The target was a DUF1349 domain-containing protein.

Target sequence: MEFETWESPFEEGTAWIIDVSWSIDKWSLTKSSGAKVEILGNPKHKDIDLIARVFHEETEALYELAFETVNAYRLLDEHGLLYLWSSERPKKNTFKLKGHPWHEESPLSFAMGNNQEWSHMLVTNDECLEVICSESPKITKVENVRFSGNTT

Starting minibinder sequence: VSQRTVQEALSIFDRLIEIAEGRNRRQIKKAKSVFIGFIEETDVEFQKLILIYIIDKLSKTQKNFLPGEEEYILLQEAIQKVAELLRQL

Structure prediction before any mutation:
Amino acid sequence: MEFETWESPFEEGTAWIIDVSWSIDKWSLTKSSGAKVEILGNPKHKDIDLIARVFHEETEALYELAFETVNAYRLLDEHGLLYLWSSERPKKNTFKLKGHPWHEESPLSFAMGNNQEWSHMLVTNDECLEVICSESPKITKVENVRFSGNTT
Amino acid sequence: VSQRTVQEALSIFDRLIEIAEGRNRRQIKKAKSVFIGFIEETDVEFQKLILIYIIDKLSKTQKNFLPGEEEYILLQEAIQKVAELLRQL
Repeated sequence: MEFETWESPFEEGTAWIIDVSWSIDKWSLTKSSGAKVEILGNPKHKDIDLIARVFHEETEALYELAFETVNAYRLLDEHGLLYLWSSERPKKNTFKLKGHPWHEESPLSFAMGNNQEWSHMLVTNDECLEVICSESPKITKVENVRFSGNTT
Repeated sequence: VSQRTVQEALSIFDRLIEIAEGRNRRQIKKAKSVFIGFIEETDVEFQKLILIYIIDKLSKTQKNFLPGEEEYILLQEAIQKVAELLRQL
């Protein structure tokens, strides 16, 4: 297995995945009658396949990751990816990964320009998010983060 | 494979992305990304699988349009260009 850097504001320290959203802004179909069917979805997903929100303890900030074009993703509760546990993976929360068993299972998922054969890995306190995407995500800091004893 | 045909396919993908909306545009963008993967791939047998996958994805997307619509026409042209490349492999 090969690793590359994927830099993020939360690559060091303790991060938490708050939520992951796979959606579309709209779906449409033209019926044979000529009538158009439209189903509206989430406008935040216009040209963005996957959105993840990450809380980082050290910066006390919530970050939003926007992945534009995504062929596949996995969200795992336990870091149960045995091939990572048996390798010298980076000691960072974010890195890119090549040559793992998922590629053998679904090689066409990895046939993408710019990041062919690579996945973007986010390792957090309890969960791993792995994304097969053509471009690194756009990462933005959320302006209004509330700190309380209640979490969702 | 013909570099002219590759460039023609890319141009059609870009036009489709410009005019398509929602999930249809999402699927066309994925097809283009996978097509760029074909350009970068060196293993001929894998190149064939990539092009077959693209044809399937574009064909499924085409079903959301009627034959007279611009997207339908452009999708048919893209499928034909990708099929031409597949025959050259």

Every structure and binding outcome here was predicted by computation, and nothing was measured.

## Trial 1: K29H+K30L

Two lysines on the binder's second helix were replaced. Lys29 had formed a salt bridge with target Asp47, while Lys30 had paired with target Asp49 and hydrogen-bonded to the backbone of Val70.

The result was a large predicted gain, and this variant became the parent sequence. His29 only grazed the target, but Leu30 settled against its Thr69, Asn71 and Met112. Binder Glu40 also gained a hydrogen bond to target Asn114's backbone. Leucine's nonpolar packing may have outweighed the lost salt bridges, though neither change was tested alone.

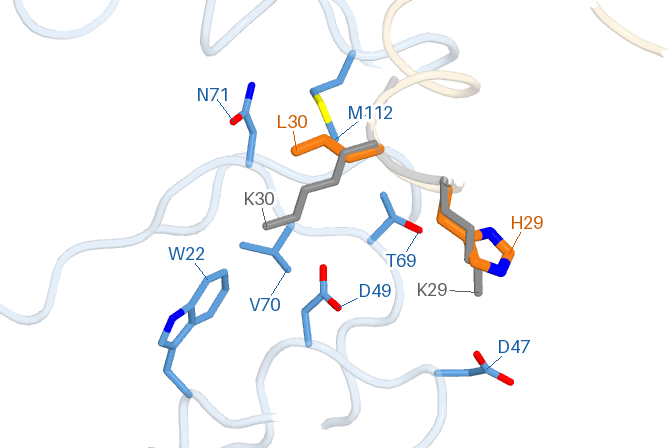
K30L and K29H, with old side chains in gray, new ones in orange and target residues, including Asp47, Asp49, Thr69, Asn71 and Met112, in blue. In every panel, a dashed line is a polar contact in that particular model; a bond that most other predictions lack is treated as absent in the text.

## Trial 2: I50M+E69Q

Ile50, on the binder's third helix, had rested against target Ala111. Binder Glu69, in a loop, had touched and hydrogen-bonded to target Thr30.

Together the changes brought a large predicted loss. Met50 still reached Ala111, but Gln69 barely met Thr30, and binder Glu40 lost its contacts with target Gly113 and Asn114. The interface seemed to loosen in two places, and either change could have been responsible.

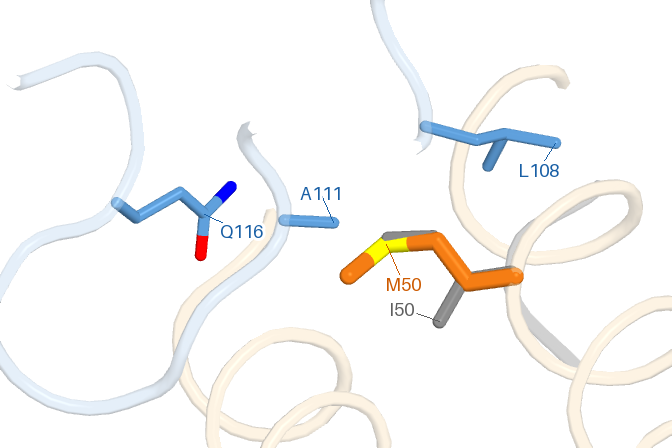
I50M beside target Leu108, Ala111 and Gln116.

## Trial 3: S33N+N64H

Both binder residues had made backbone-to-backbone hydrogen bonds with the target, Ser33 from the second helix to Gly113 and Asn64 from the third to Thr30. Asn64 had also leaned on target Leu29.

A large predicted loss followed. The binder could not be placed reliably on the target, leaving no new contacts to interpret and no way to separate the two changes.

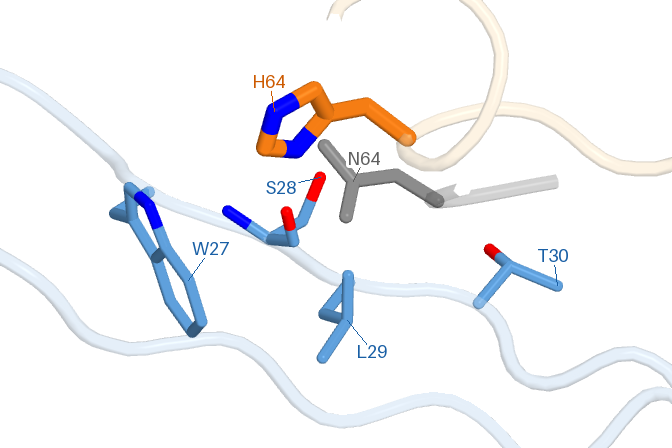
N64H with target Trp27, Ser28, Leu29 and Thr30.

## Trial 4: R26F+S33A

On the binder's second helix, Arg26 had formed a salt bridge with target Asp49, lain against Ile24 and hydrogen-bonded to the backbone of Ser23. Binder Ser33 had supplied the backbone bond to target Gly113.

This pair produced a large predicted loss, again without a trustworthy model of the complex. Phenylalanine's side chain can make neither of arginine's polar interactions, a plausible cause, although S33A may have contributed.

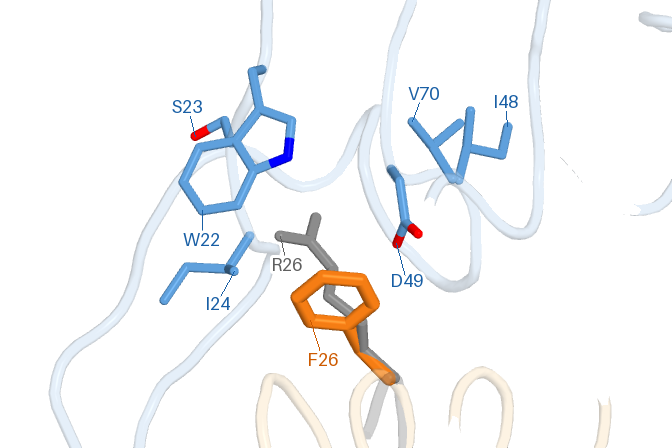
R26F among target Trp22, Ser23, Ile24 and Asp49.

## Trial 5: R26L

This time binder Arg26, the partner of target Ser23, Ile24 and Asp49, was changed alone.

That was enough for a large predicted loss. Leu26 lay against target Asp47 and kept none of the arginine's contacts. The site apparently needed a long side chain with a positive, hydrogen-bonding tip, which nonpolar bulk could not replace.

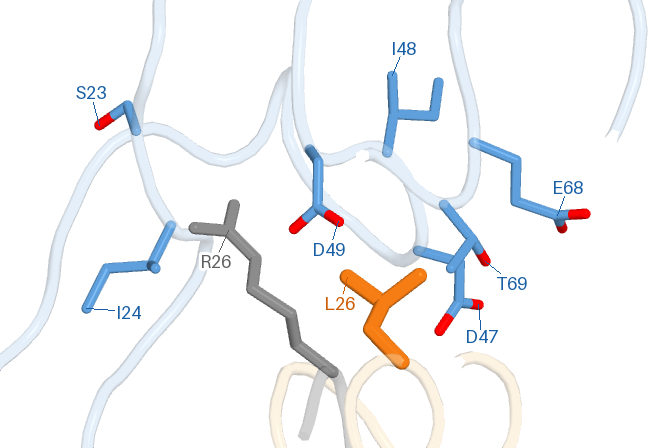
R26L near target Ser23, Ile24, Asp47 and Asp49.

## Trial 6: H29K+L49E+S59V

Binder His29, which had only brushed target Asp47 and Thr69, went back to lysine. On the binder's third helix, Leu49 had made glancing contact with target Leu108, and Ser59 had no consistent target partner.

The trio gave a predicted gain and became the parent sequence. Lys29 restored the salt bridge to Asp47, while Glu49 stayed marginal and Val59 remained off the interface. Elsewhere, binder Tyr53 met target Leu108, and binder Glu69 paired with target Lys36. The restored charge pair offered the simplest explanation, but it was not isolated. The result also hinted that Leu30, rather than His29, had driven the first trial's gain.

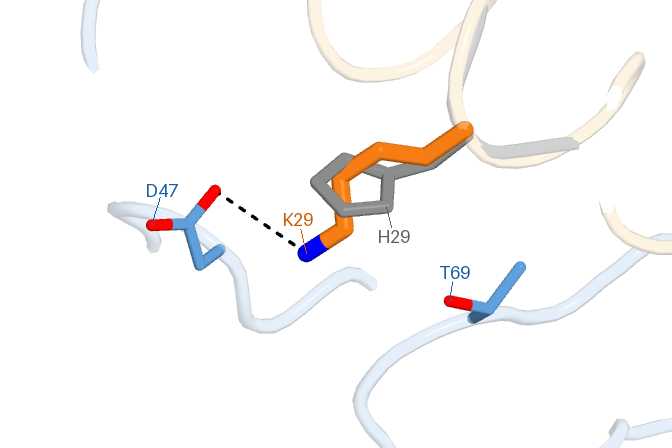
H29K with target Asp47 and Thr69.

## Trial 7: N24Q+S33N+E45K

In the binder's second helix, Asn24 had lightly touched target Ser28, and Ser33 had bonded to target Gly113. Glu45, on the third helix, had made no lasting contact.

The predicted loss was large, despite several new hydrogen bonds. Gln24 bonded to target Ser28, and Asn33 to target Asn71 and Ser134. Asn33 also pressed against target Thr69 and Met112, while binder Leu30 lost both those contacts and the Gly113 backbone bond disappeared. Asparagine may have competed with Leu30 for the same patch, though the other changes could not be ruled out.

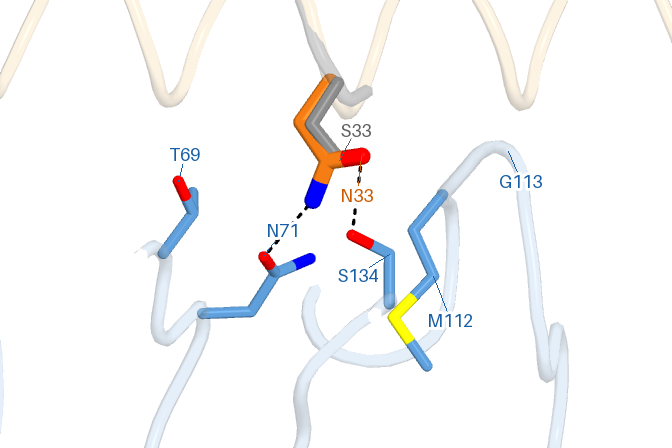
S33N among target Thr69, Asn71, Met112, Gly113 and Ser134.

## Trial 8: R23N

Arg23, at the start of the binder's second helix, had lain across target Ile24 and Trp27 and shared a backbone hydrogen bond with target Lys26.

Asparagine yielded a predicted gain and was carried into the parent sequence. Asn23 gave up Ile24 but kept the other contacts and added a hydrogen bond to the backbone of target Ser28. Binder Arg26 also picked up contact with target Trp22. A short amide probably suited the exposed backbone of this target strand better than a long, flexible arginine.

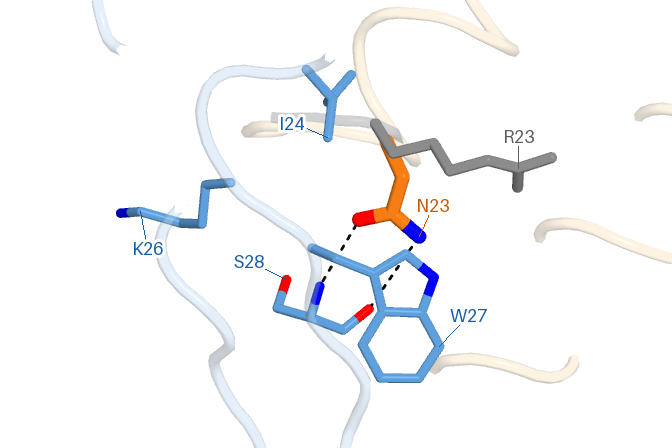
R23N beside target Ile24, Lys26, Trp27 and Ser28.

## Trial 9: E69D

Binder Glu69 had reached from its loop to hydrogen-bond with target Thr30 and form a salt bridge with target Lys36. Aspartate kept the charge on a side chain one carbon shorter.

The prediction was essentially unchanged, and the parent sequence kept glutamate. Asp69 lost Thr30 and only skimmed Lys36, suggesting that these interactions added little, as is common for polar contacts that compete with water.

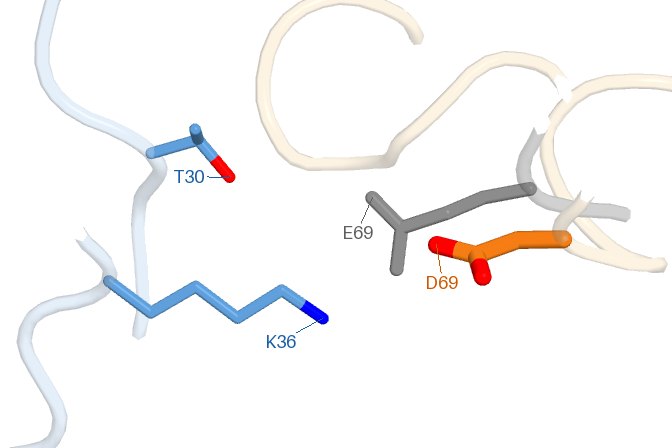
E69D with target Thr30 and Lys36.

## Trial 10: S33L

Leucine replaced binder Ser33, whose link to the target had been the backbone hydrogen bond with Gly113.

There was no appreciable predicted gain or loss, so serine stayed. Leu33 preserved that bond and added packing against target Thr69, Met112 and Ser134. The position evidently had room for a larger side chain, and the backbone bond may have mattered more than the extra surface covered.

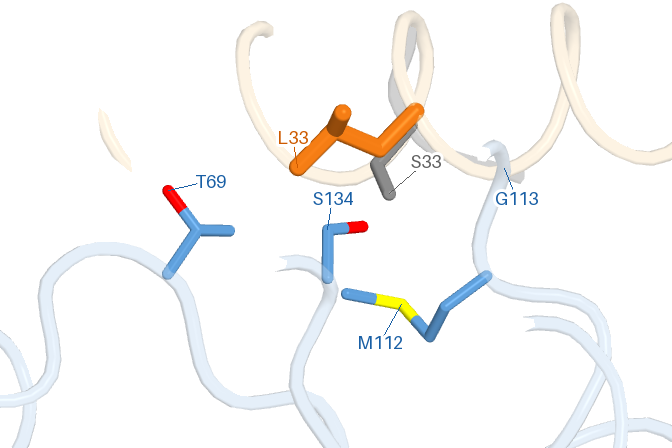
S33L near target Thr69, Met112, Gly113 and Ser134.

## Trial 11: E40L

At the end of the binder's second helix, Glu40 had sat against target Gly113 and hydrogen-bonded to the backbone of Asn114.

Predicted binding held about level, and the change was not kept. Leu40 made only faint contact with that target loop. Binder Ser33 gained contact with target Met112, while binder Phe46 lost target Ala111. Either the glutamate's bond was worth little or the small adjustments balanced out.

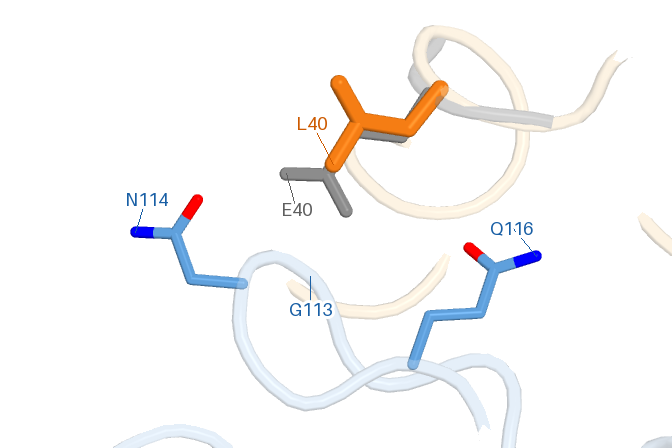
E40L beside target Gly113, Asn114 and Gln116.

## Trial 12: L30F+G37M

Both changes added bulk to the binder's second helix. Leu30 had nestled against target Thr69, Asn71 and Met112, and Gly37 had lain just within reach of target Ala111, Gly113 and Gln116.

The outcome was a large predicted loss, with the binder shifting on the target. Phe30 retained only Asn71, and Met37 pressed on Ala111. Binder Lys29 lost its salt bridge to target Asp47, and binder Ser33 its backbone bond to Gly113. One or both larger side chains probably pushed the helix out of its close fit.

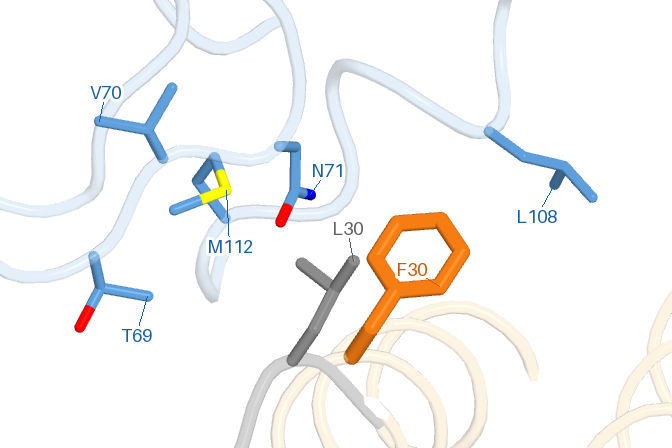
L30F among target Thr69, Val70, Asn71, Leu108 and Met112.

## Trial 13: G22R

Gly22, in the loop before the binder's second helix, had made only light contact with target Ile24, Asp25 and Lys26.

Arginine here caused a large predicted loss. It lay against target Lys26, bringing two positive charges together, and that lysine lost both its salt bridge with binder Glu21 and its backbone bond with binder Asn23. Repulsion was a likely cause, perhaps compounded by losing glycine's backbone freedom.

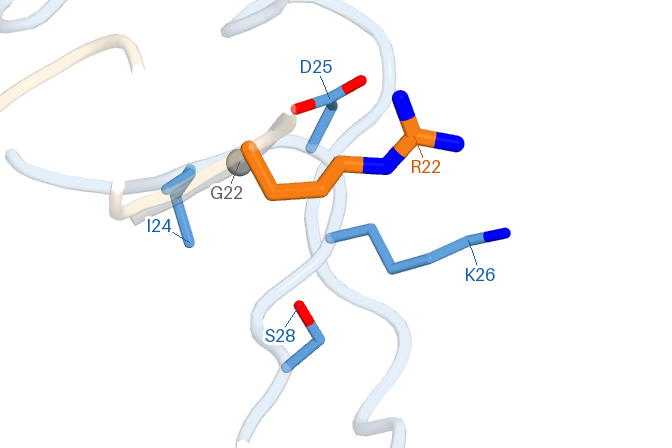
G22R with target Ile24, Asp25, Lys26 and Ser28.

## Trial 14: R26D+G37N+N64M

Binder Arg26 had engaged target Trp22, Ser23, Ile24 and Asp49. Binder Gly37 had skirted the target loop around Gly113, and binder Asn64 had held target Leu29 and Thr30.

The combination led to a large predicted loss, and the binder's placement became uncertain. Aspartate at position 26 would be expected to repel target Asp49, consistent with the earlier replacements of this arginine, but the other changes may also have hurt.

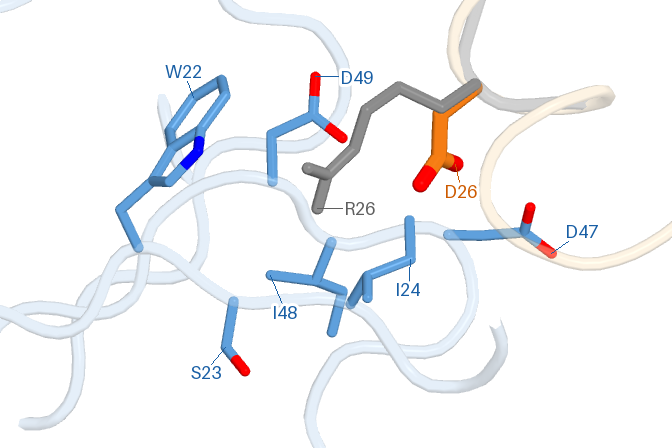
R26D, with the variant laid onto the parent sequence's pose, near target Trp22, Ile24, Asp47 and Asp49.

## Trial 15: N23P+E69D+Q80D

Binder Asn23 had touched target Trp27 and bonded to the backbones of Lys26 and Ser28. Binder Glu69 had engaged target Thr30 and Lys36, while Gln80, on the fourth helix, had no regular target contact.

These changes ended in a large predicted loss. Pro23 rested on target Ile24 and Trp27 without either hydrogen bond, and neither new aspartate held the target. Proline, lacking both a backbone NH and a polar side chain, was the likeliest cause, since E69D alone had been neutral, but it was not tested separately.

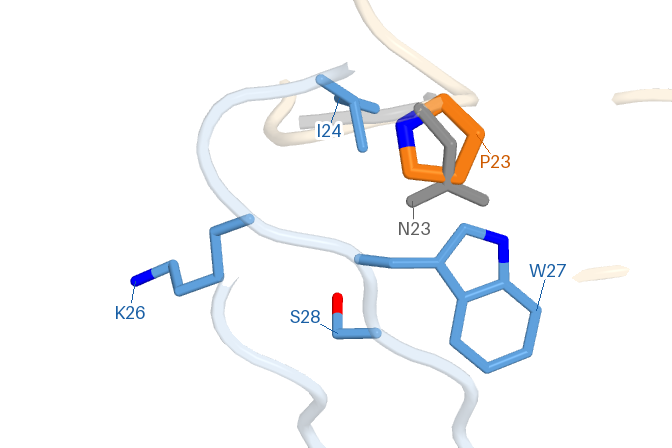
N23P beside target Ile24, Lys26, Trp27 and Ser28.

## What the predictions favored

The best design came from trial 8. It carried R23N+K30L+L49E+S59V and showed a large predicted gain over the start.

Final sequence: VSQRTVQEALSIFDRLIEIAEGNNRRQIKLAKSVFIGFIEETDVEFQKEILIYIIDKLVKTQKNFLPGEEEYILLQEAIQKVAELLRQL

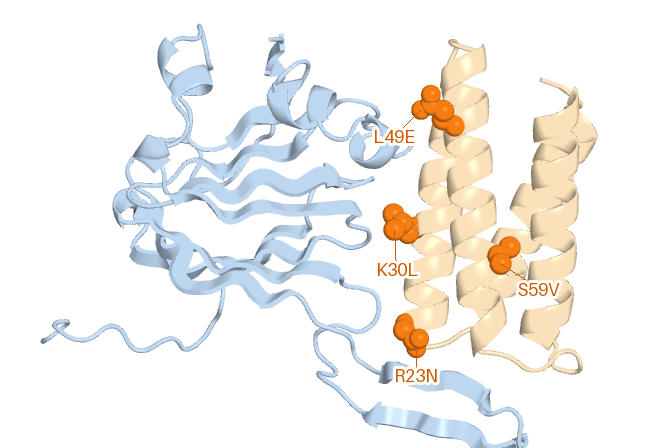
The final complex, with the target in pale blue, the binder in pale orange and side chains that differ from the start as orange spheres.

The binder's second helix carried much of the modelled interface. The predictions favored a short hydrogen-bonding asparagine at 23 against the target's Lys26 to Ser28 strand, arginine at 26 for target Asp49, and probably lysine at 29 for target Asp47. They also appeared to favor a medium-sized nonpolar residue at 30, against target Thr69, Asn71 and Met112, and an intact backbone bond from 33 to target Gly113.

On the third helix, binder Phe46, Ile50 and Tyr53 covered the target's nonpolar Pro107, Leu108 and Ala111, and binder Asn64 bonded to target Thr30's backbone, though none was changed alone. Binder positions 33 and 40 tolerated leucine, and 69 tolerated aspartate.

The predictions disfavored replacing Arg26 or putting arginine at 22, beside target Lys26. With less certainty, because they came alongside other changes, they also argued against proline at 23, asparagine at 33 and extra bulk at 30 or 37.